Nanobody variants against YjbR from Actinomycetes

Target, the YjbR protein: MPGGVGPSVDRVFWSVGRRVLAMYPGDEEGRMLRSPGLTTSGRFYAFATATDLVVKLPSVRVHELVHSGRGLSCAPRPGRPMKEWVRIPSPEEESCLSYLLEARTFVSAVAGNRRG

Starting nanobody (numbered sequentially, not by an antibody scheme): ELQLVESGGGLVQAGGSLTVSCAASGFTVGINDMGWSRQAPGKERELVAGIIPEGVEFYADTVKGRFTISRDNAKNTLYLQMNSLKPEDTAMYYCARLNLPGGRTLTPDYWGQGTQVTVSG

Here is the predicted structure of the unmutated complex.
């Protein structure tokens, strides 16, 4: 039985992620277990799973994406969705880039306001 | 001084549940990447669960759906709830602070002495 999926989200993520890292040389790759990710100033703004790009975005944007069906709720526990993280299933390269840049911009801004 | 002190291990029947805890001192759990590793006899230590300050949780495939990492930032404490335990989950469980040393994989840079979980039956 074939694996059912062509290029994985992981492959798209790394292809696009290299472009983001070229734009922002201070950003870094990271990995938590099997999930590769991108950081700015030590803070993750994106991860890839086997099926989804997972990005940190403002809560209004998360709501918009989930409401429109373009994104899925990121909820480790049922009924408790993360307000500033959203899952984007199987993104194409250009939408992946757009989400990564959007997430990077958001996390860079909140990094300047981080408490403690 | 930095300390991670694990507790709550013990003997449990296959199919059972157990929660292990980790009290941290000398640093703040809620602003660090944290995780649980385990080491079974004769095996390499493996990270099985992780959590970043923003609250995104990550799991090894072997425990996904059965284990839940969590934290109580007011108590500066990390937890691992383990359900549907199997004999192959038998291991010493270590609480860990994770770091990204110019590298690609979050890796423990500090860990406790561990708490033994033994699953029989």
């Amino acid at each position: 039985m074939p694996g059912g999926v062509g290029p994985s989200v992981d492959r798209v993520f790394w292809s696009v992620g290299r472009r983001v890292l070229a734009m922002y040389p201070g950003d870094e790759e990271g990995r938590m277990l099997r999930s590769p990710g991108l950081t700015t100033s030590g803070r993750f703004y994106a991860f890839a799973t086997a099926t989804d790009l997972v990005v940190k975005l403002p809560s209004v944007r998360v709501h918009e994406l989930v409401h429109s069906g373009r994104g899925l709720s990121c909820a480790p526990r049922p009924g408790r969705p993360m307000k500033e993280w959203v899952r984007i299933p199987s993104p194409e390269e250009e939408s992946c880039l757009s989400y990564l840049l959007e997430a990077r911009t958001f996390v860079s801004a909140v990094a300047g306001n981080r408490r403690g | 001084e930095l300390q991670l002190v694990e507790s709550g291990g013990g003997l449990v029947q296959a199919g059972g549940s157990l929660t292990v805890s980790c009290a941290a001192s000398g640093f703040t759990v809620g602003i660090n990447d944290m995780g649980w590793s385990r080491q079974a006899p004769g095996k390499e230590r493996e990270l099985v669960a992780g959590i970043i300050p923003e609250g995104v949780e990550f799991y090894a495939d072997t425990v996904k759906g059965r284990f839940t990492i969590s934290r109580d930032n007011a108590k500066n404490t990390l937890y691992l709830q383990m359900n549907s335990l199997k004999p192959e989950d038998t291991a010493m469980y270590y609480c860990a602070r994770l770091n990204l040393p110019g590298g690609r994989t979050l890796t423990p840079d500090y860990w406790g002495q561990g708490t033994q979980v033994t699953v029989s039956g």

All structures and binding outcomes here were computed, and none was measured.

1. Asp33Tyr was made on the starting nanobody, the first template (the best design so far). Asp33, in CDR1, only grazed the target's Phe44. Predicted affinity rose, and this mutant became the template. Tyr33 lay against Phe44 and hydrogen-bonded to the backbone of target Gly42, while the binder's Leu100 lost contact with target Gly30. A long aromatic side chain probably covered Phe44 better than a short carboxylate could, while still offering a polar group.

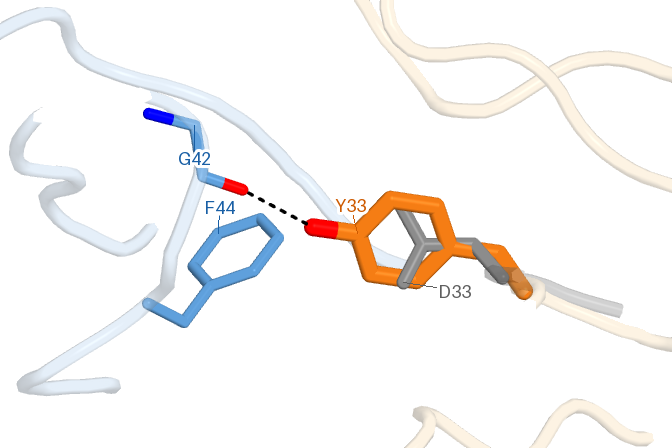
Asp33Tyr beside target Gly42 and Phe44, with the old side chain in gray, the new one in orange and target residues in blue. In every panel, a dashed line is a polar contact in that particular model; some don't hold up in repeat predictions, and the text doesn't count them.

2. Phe58Leu/Gly103Met changed two loops. Phe58, in CDR2, rested on the target's Met32, Ser35 and Phe47, and Gly103, in CDR3, shared a backbone hydrogen bond with target Glu29. Predicted affinity fell sharply. No reliable complex emerged, so there were no new contacts to read. Losing the aromatic ring, losing glycine's backbone freedom, or both could have been responsible.

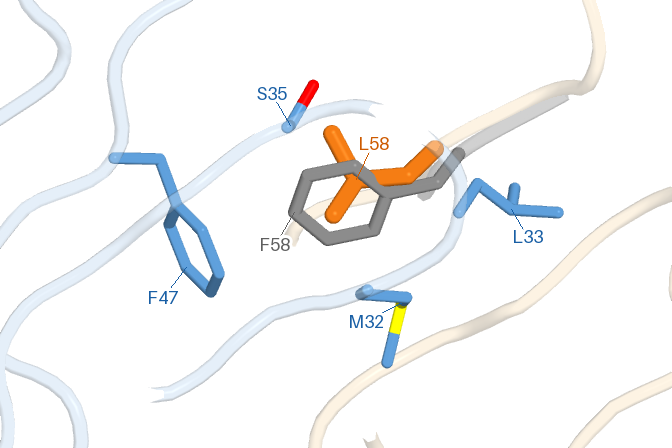
Phe58Leu with target Met32, Leu33, Ser35 and Phe47.

3. Phe58Trp enlarged the ring that sat against target Met32, Ser35 and Phe47. The mutation was expected to reduce affinity greatly. The nanobody could not be placed on the target with any certainty. Tryptophan kept the aromatic character, so its larger, differently shaped ring was the likely problem.

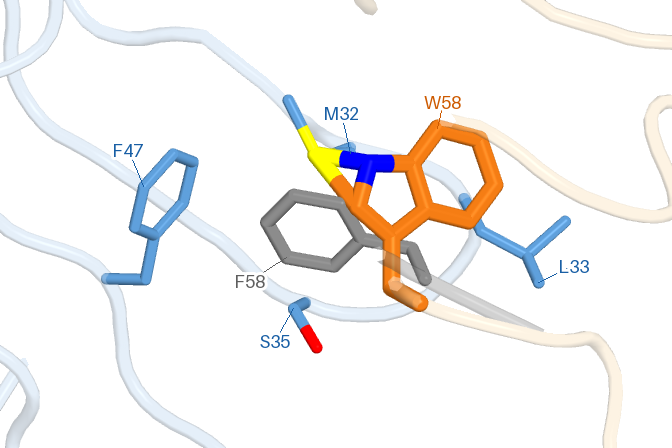
Phe58Trp near target Met32, Leu33, Ser35 and Phe47.

4. Phe58Tyr added only a hydroxyl to the same CDR2 ring, amid target Met32, Ser35 and Phe47. A steep fall in predicted affinity followed, again without a dependable structure. The site may have lacked room at the ring's tip, or a partner for the hydroxyl, which is costly to bury without a hydrogen bond.

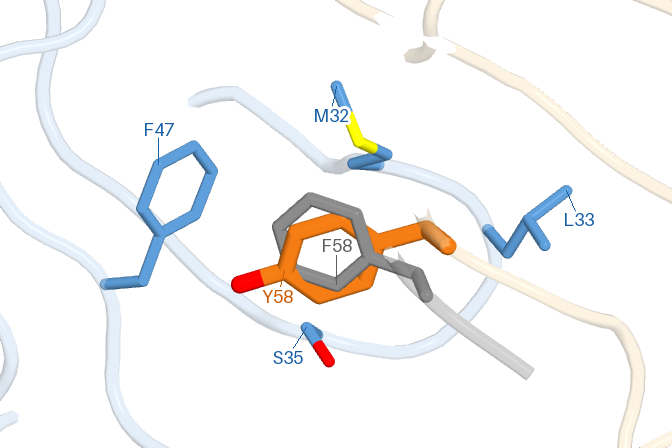
Phe58Tyr alongside target Met32, Leu33, Ser35 and Phe47.

5. Glu54Asp shortened an acidic CDR2 residue that touched the target's Lys56 and Trp85 and formed a salt bridge with that lysine. This was expected to enhance affinity, and Asp54 joined Tyr33 in the template. Aspartate kept the same partners and the salt bridge, so the contacts alone did not explain the gain. With one fewer rotatable bond, it may have given up less freedom in making the same interaction.

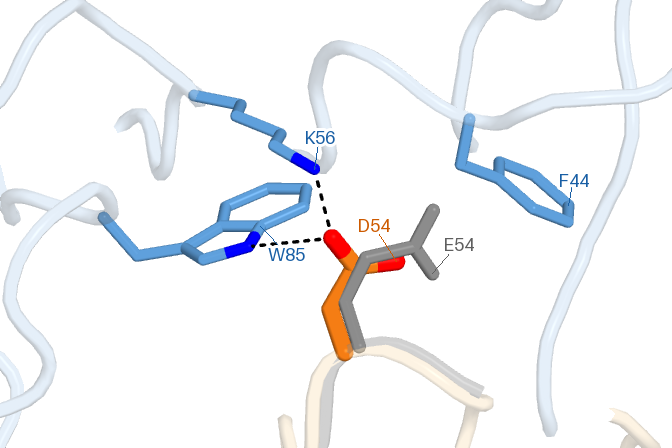
Glu54Asp with target Phe44, Lys56 and Trp85.

6. Ile52Met/Leu100Trp altered two hydrophobic residues. Ile52, in CDR2, leaned on target Phe47 and Trp85, while Leu100, in CDR3, met target Gly42 and Phe44. Predicted affinity dropped far below the template's, and the binding geometry was left unresolved. Flexible methionine might have fitted the aromatic surface less well than branched isoleucine, or tryptophan might have been too bulky, but the pair could not separate these possibilities.

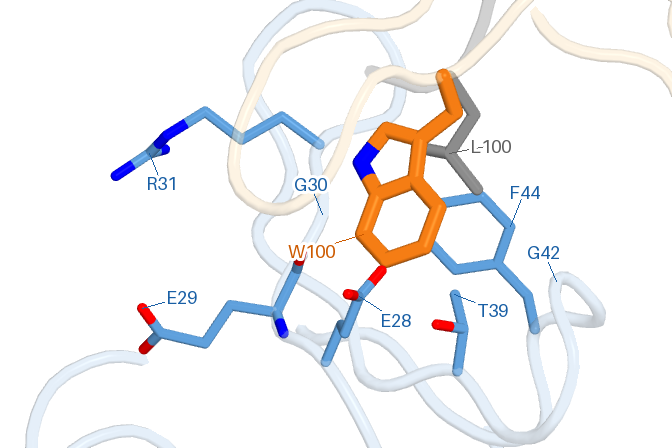
Leu100Trp among target Glu28, Glu29, Gly30, Arg31, Thr39, Gly42 and Phe44.

7. Leu106Ile moved a side-chain branch in CDR3. Leu106 contacted target Met32 and Phe44, and its backbone hydrogen-bonded to that of target Arg31. Predicted affinity fell. Ile106 retained all of these interactions, leaving no obvious cause. Branching closer to the backbone perhaps made for a less snug fit against the same neighbors.

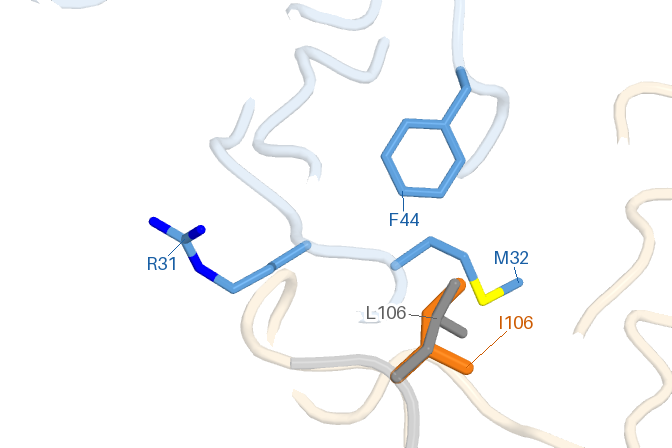
Leu106Ile next to target Arg31, Met32 and Phe44.

8. Val56Phe/Gly102Ser replaced a CDR2 valine that lay on target Met82 and Trp85, and a CDR3 glycine that just brushed target Glu28. Together the mutations were expected to reduce affinity. Ser102 hydrogen-bonded to Glu28, and Phe56 kept the valine's partners while also reaching target Met32, Phe47, Val54, Cys74 and Pro76. Other new contacts appeared with target Leu33 and Arg77, but the binder's Ile52 came away from Phe47 and Trp85, and its Phe58 from target Ser35. The large ring may have won its contacts by displacing well-seated neighbors, although it was not tested alone.

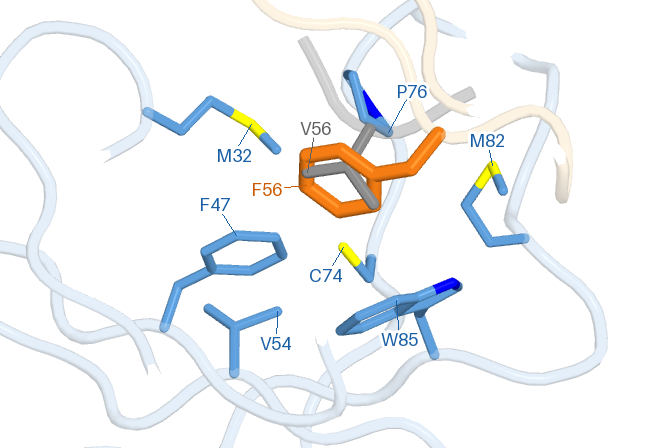
Val56Phe with target Met32, Phe47, Val54, Cys74, Pro76, Met82 and Trp85.

9. Phe58Met put a flexible chain in place of the ring touching target Met32, Ser35 and Phe47. Modelled affinity went down. Met58 reached the same residues, and the binder's Ile52 and Val56 picked up contacts with Met32 and Phe47 respectively, while its Leu98 lost Met32. Methionine could probably adapt to the site better than tryptophan or tyrosine, which would explain the milder penalty, but it could not supply a flat aromatic face.

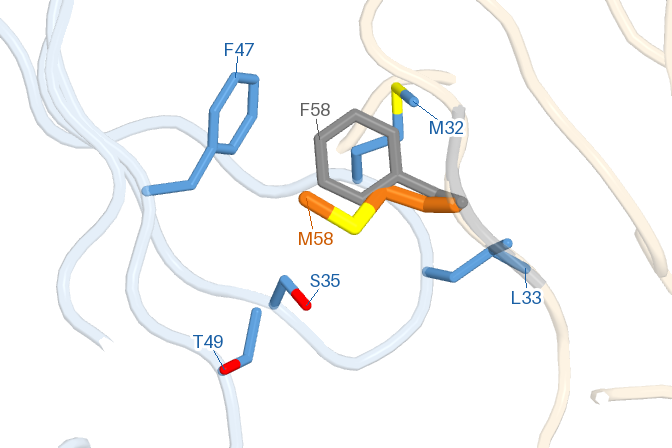
Phe58Met beside target Met32, Leu33, Ser35, Phe47 and Thr49.

10. Asp54Arg/Thr105Tyr reversed a charge in CDR2 and added a ring in CDR3. Asp54 was salt-bridged to target Lys56 and touched Trp85, and Thr105 rested against target Arg31. The predicted loss of affinity was large, and no trustworthy bound structure was obtained. Arginine facing Lys56 would plausibly have turned attraction into repulsion, though the tyrosine may also have contributed.

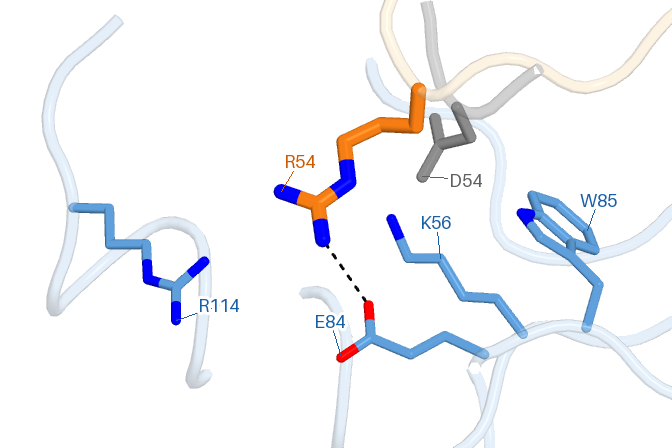
Asp54Arg near target Lys56, Glu84, Trp85 and Arg114.

11. Phe58Leu, this time alone, removed the ring from its place against target Met32, Ser35 and Phe47. Predicted affinity fell heavily, so this mutation could have been enough to account for mutant 2. Leu58 kept those partners, and the surrounding contacts shifted as they had with methionine. In addition, the binder's Gly103 lost its backbone bond to target Glu29, and Thr105 parted from target Arg31. Hydrophobicity alone was apparently insufficient, and the site seemed to need phenylalanine's particular shape.

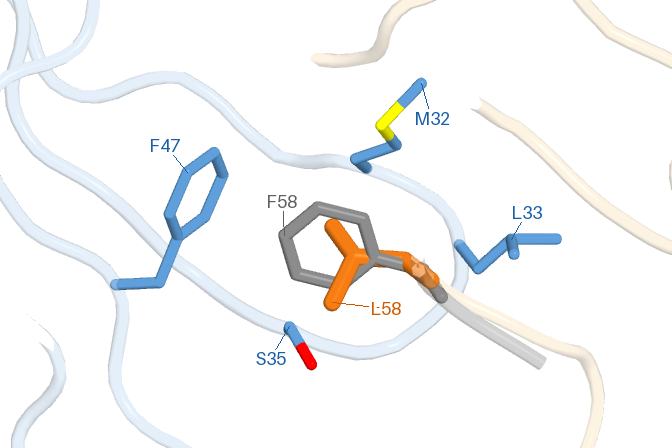
Phe58Leu shown with target Met32, Leu33, Ser35 and Phe47.

12. Gly30Asp added a charge at a binder CDR1 position with no lasting target contact. Predicted affinity was essentially unchanged, and the template was kept. Asp30 found no stable partner either, which probably explained the indifference. The binder's Gly103 and Thr105 lost their contacts with target Glu29 and Arg31 here too, suggesting that those losses alone had not caused the drop in mutant 11.

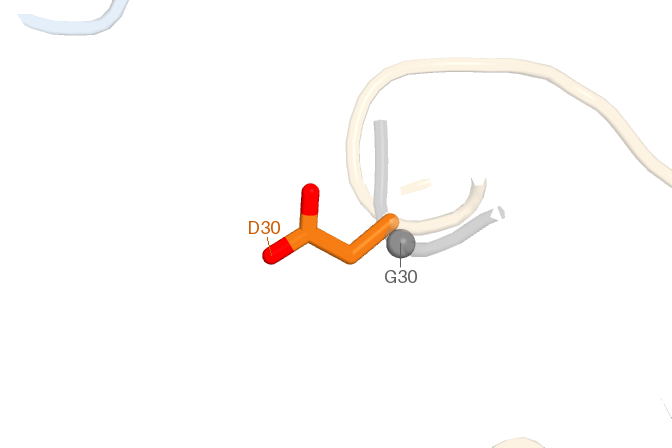
Gly30Asp on the binder, with no target residue near enough to draw.

13. Tyr59Ala/Gly102Ser trimmed a CDR2 tyrosine that made only glancing contact with target Leu33, and gave a hydroxyl to the CDR3 position skimming target Glu28. Affinity was predicted to rise, and both mutations were carried into the template. Ala59 remained marginal to Leu33, while Ser102 hydrogen-bonded to Glu28. That bond was a plausible source of the gain, since a hydroxyl is a good donor to a carboxylate. Neither mutation was tried alone, however, and the same bond had formed in mutant 8 without a net benefit.

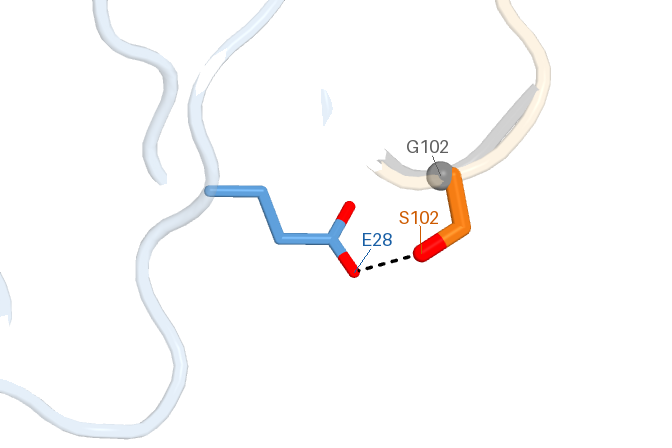
Gly102Ser beside target Glu28.

14. Val56Ile/Thr105Arg enlarged both the valine on target Met82 and Trp85 and the threonine on target Arg31. The pair lowered predicted affinity. Ile56 additionally reached target Phe47, and the binder's Asp54 gained a hydrogen bond to Trp85, but Arg105 lay against Arg31 with their positive charges close together. Repulsion may have outweighed the added contacts, though crowding by isoleucine could not be excluded.

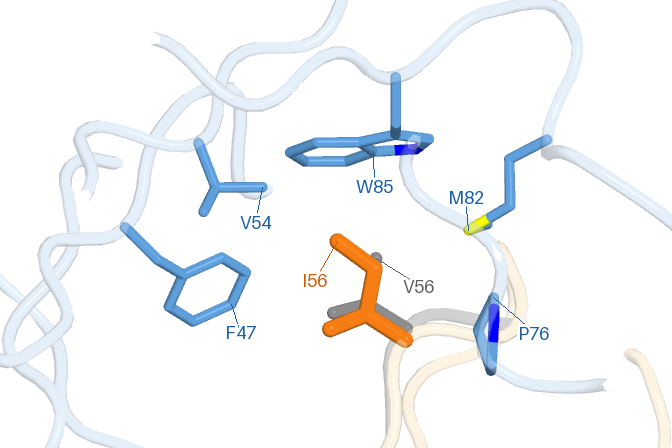
Val56Ile among target Phe47, Val54, Pro76, Met82 and Trp85.

15. Arg104Leu removed a positive charge from a CDR3 residue whose backbone hydrogen-bonded to that of target Arg31. It was expected to reduce affinity. Leu104 kept the backbone bond, and the only loss was elsewhere, in the close packing of binder Asp54 against target Lys56, so the contacts gave no clear explanation. Arg104 had formed a salt bridge with target Glu29 in the starting design, and a looser attraction to that acidic stretch may still have mattered.

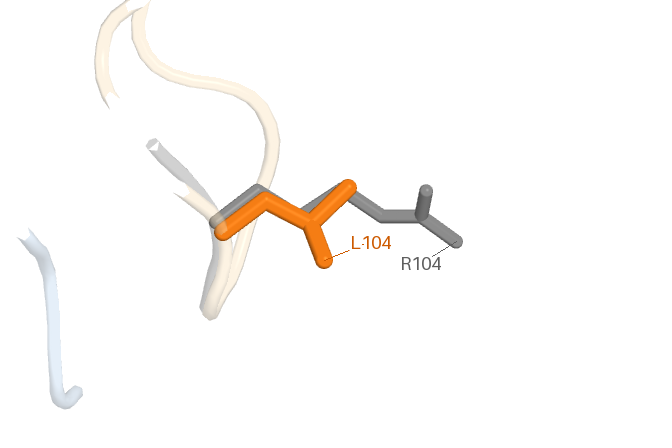
Arg104Leu, with no target residue within drawing distance.

16. Gly30Ser/Thr105Glu changed the CDR1 glycine, which had no persistent partner, and the CDR3 threonine lying against target Arg31. Computed affinity fell. Ser30 made no regular contact, and Glu105 touched Arg31 without forming a salt bridge. Since binder position 30 had tolerated aspartate, glutamate was the likelier cause, perhaps because it partly buried a charge without pairing it.

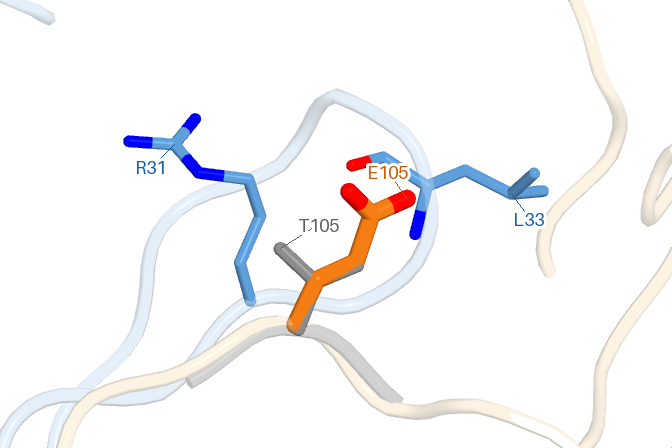
Thr105Glu with target Arg31 and Leu33.

17. Arg104Lys/Thr105Gly changed adjacent CDR3 residues that both engaged target Arg31, the first through its backbone and the second by packing. Predicted affinity plunged. Lys104 only skirted target Gly30 and Arg31, its backbone hydrogen bond gone, and Gly105 scarcely reached Arg31. Glycine may have made the segment too flexible to stay aligned with the target strand, although the lysine's share was unknown.

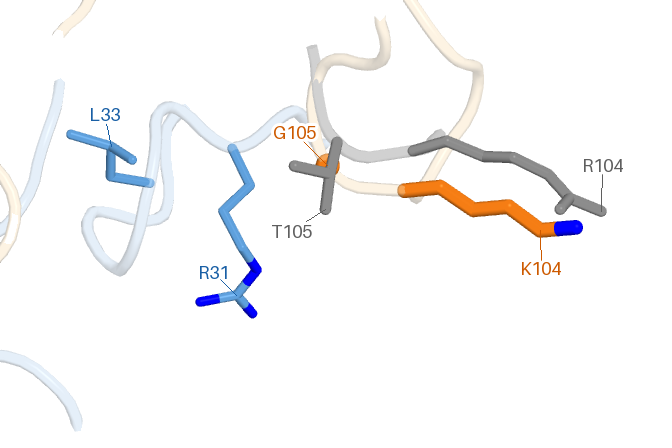
Arg104Lys/Thr105Gly near target Arg31 and Leu33.

18. Asp54Glu/Thr105Gly lengthened the acid that met target Lys56 and Trp85, and removed the side chain resting on target Arg31. This mutant was expected to reduce affinity severely, and it gave no convincing bound arrangement. Glutamate had already ranked below aspartate in mutant 5. Gly105 was shared with the previous steep fall, so a loosened CDR3 probably added to the cost.

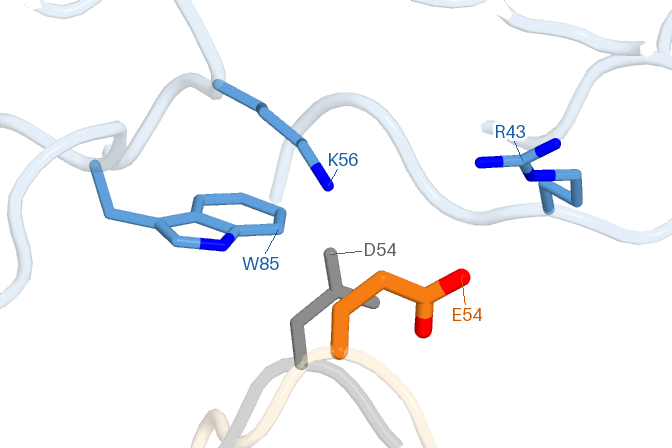
Asp54Glu beside target Arg43, Lys56 and Trp85.

The best design overall was mutant 13, which carried Asp33Tyr/Glu54Asp/Tyr59Ala/Gly102Ser. Its predicted affinity was far above that of the starting nanobody, and its interface was modelled with confidence.

Final sequence: ELQLVESGGGLVQAGGSLTVSCAASGFTVGINYMGWSRQAPGKERELVAGIIPDGVEFAADTVKGRFTISRDNAKNTLYLQMNSLKPEDTAMYYCARLNLPSGRTLTPDYWGQGTQVTVSG

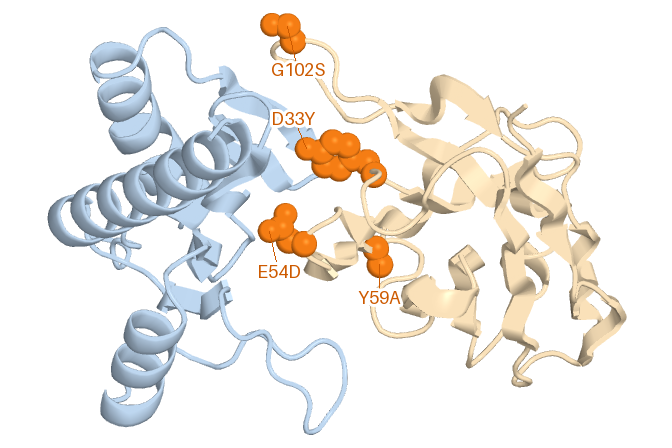
The whole final complex, with the target in pale blue, the binder in pale orange and side chains that differ from the start as orange spheres.

The predictions favored a binder that covered the target's Met32, Phe44, Phe47, Met82 and Trp85 with closely fitted hydrophobic side chains. The clearest requirement was phenylalanine at binder position 58, where methionine was worse and leucine, tyrosine and tryptophan were far worse. Against target Phe44, tyrosine was preferred to aspartate at 33, and leucine to isoleucine at 106. The binder's Ile52, Val56, Leu98 and Leu100 completed this surface, though Leu98 was never varied and the others changed only in double mutants.

Among the binder's polar positions, the predictions favored a short acid at 54 facing target Lys56, arginine at 104 and threonine at 105, with the backbones of 104 and 106 bonded to target Arg31. Serine at 102, bonded to target Glu28, was favored together with alanine at 59. Salt bridges from binder Glu57 and Asp61 to target Arg77 and Arg34, respectively, were present in both the starting and final designs but went untested.

The changes to avoid, on these predictions, were any of the tested replacements of Phe58 and, less certainly because they came in pairs, extra bulk at binder positions 56 or 100, a positive charge at 54, and glycine or a large or charged residue at 105. Mutants that added contacts often ranked lower, so fit appeared to matter more than how much of the target was touched.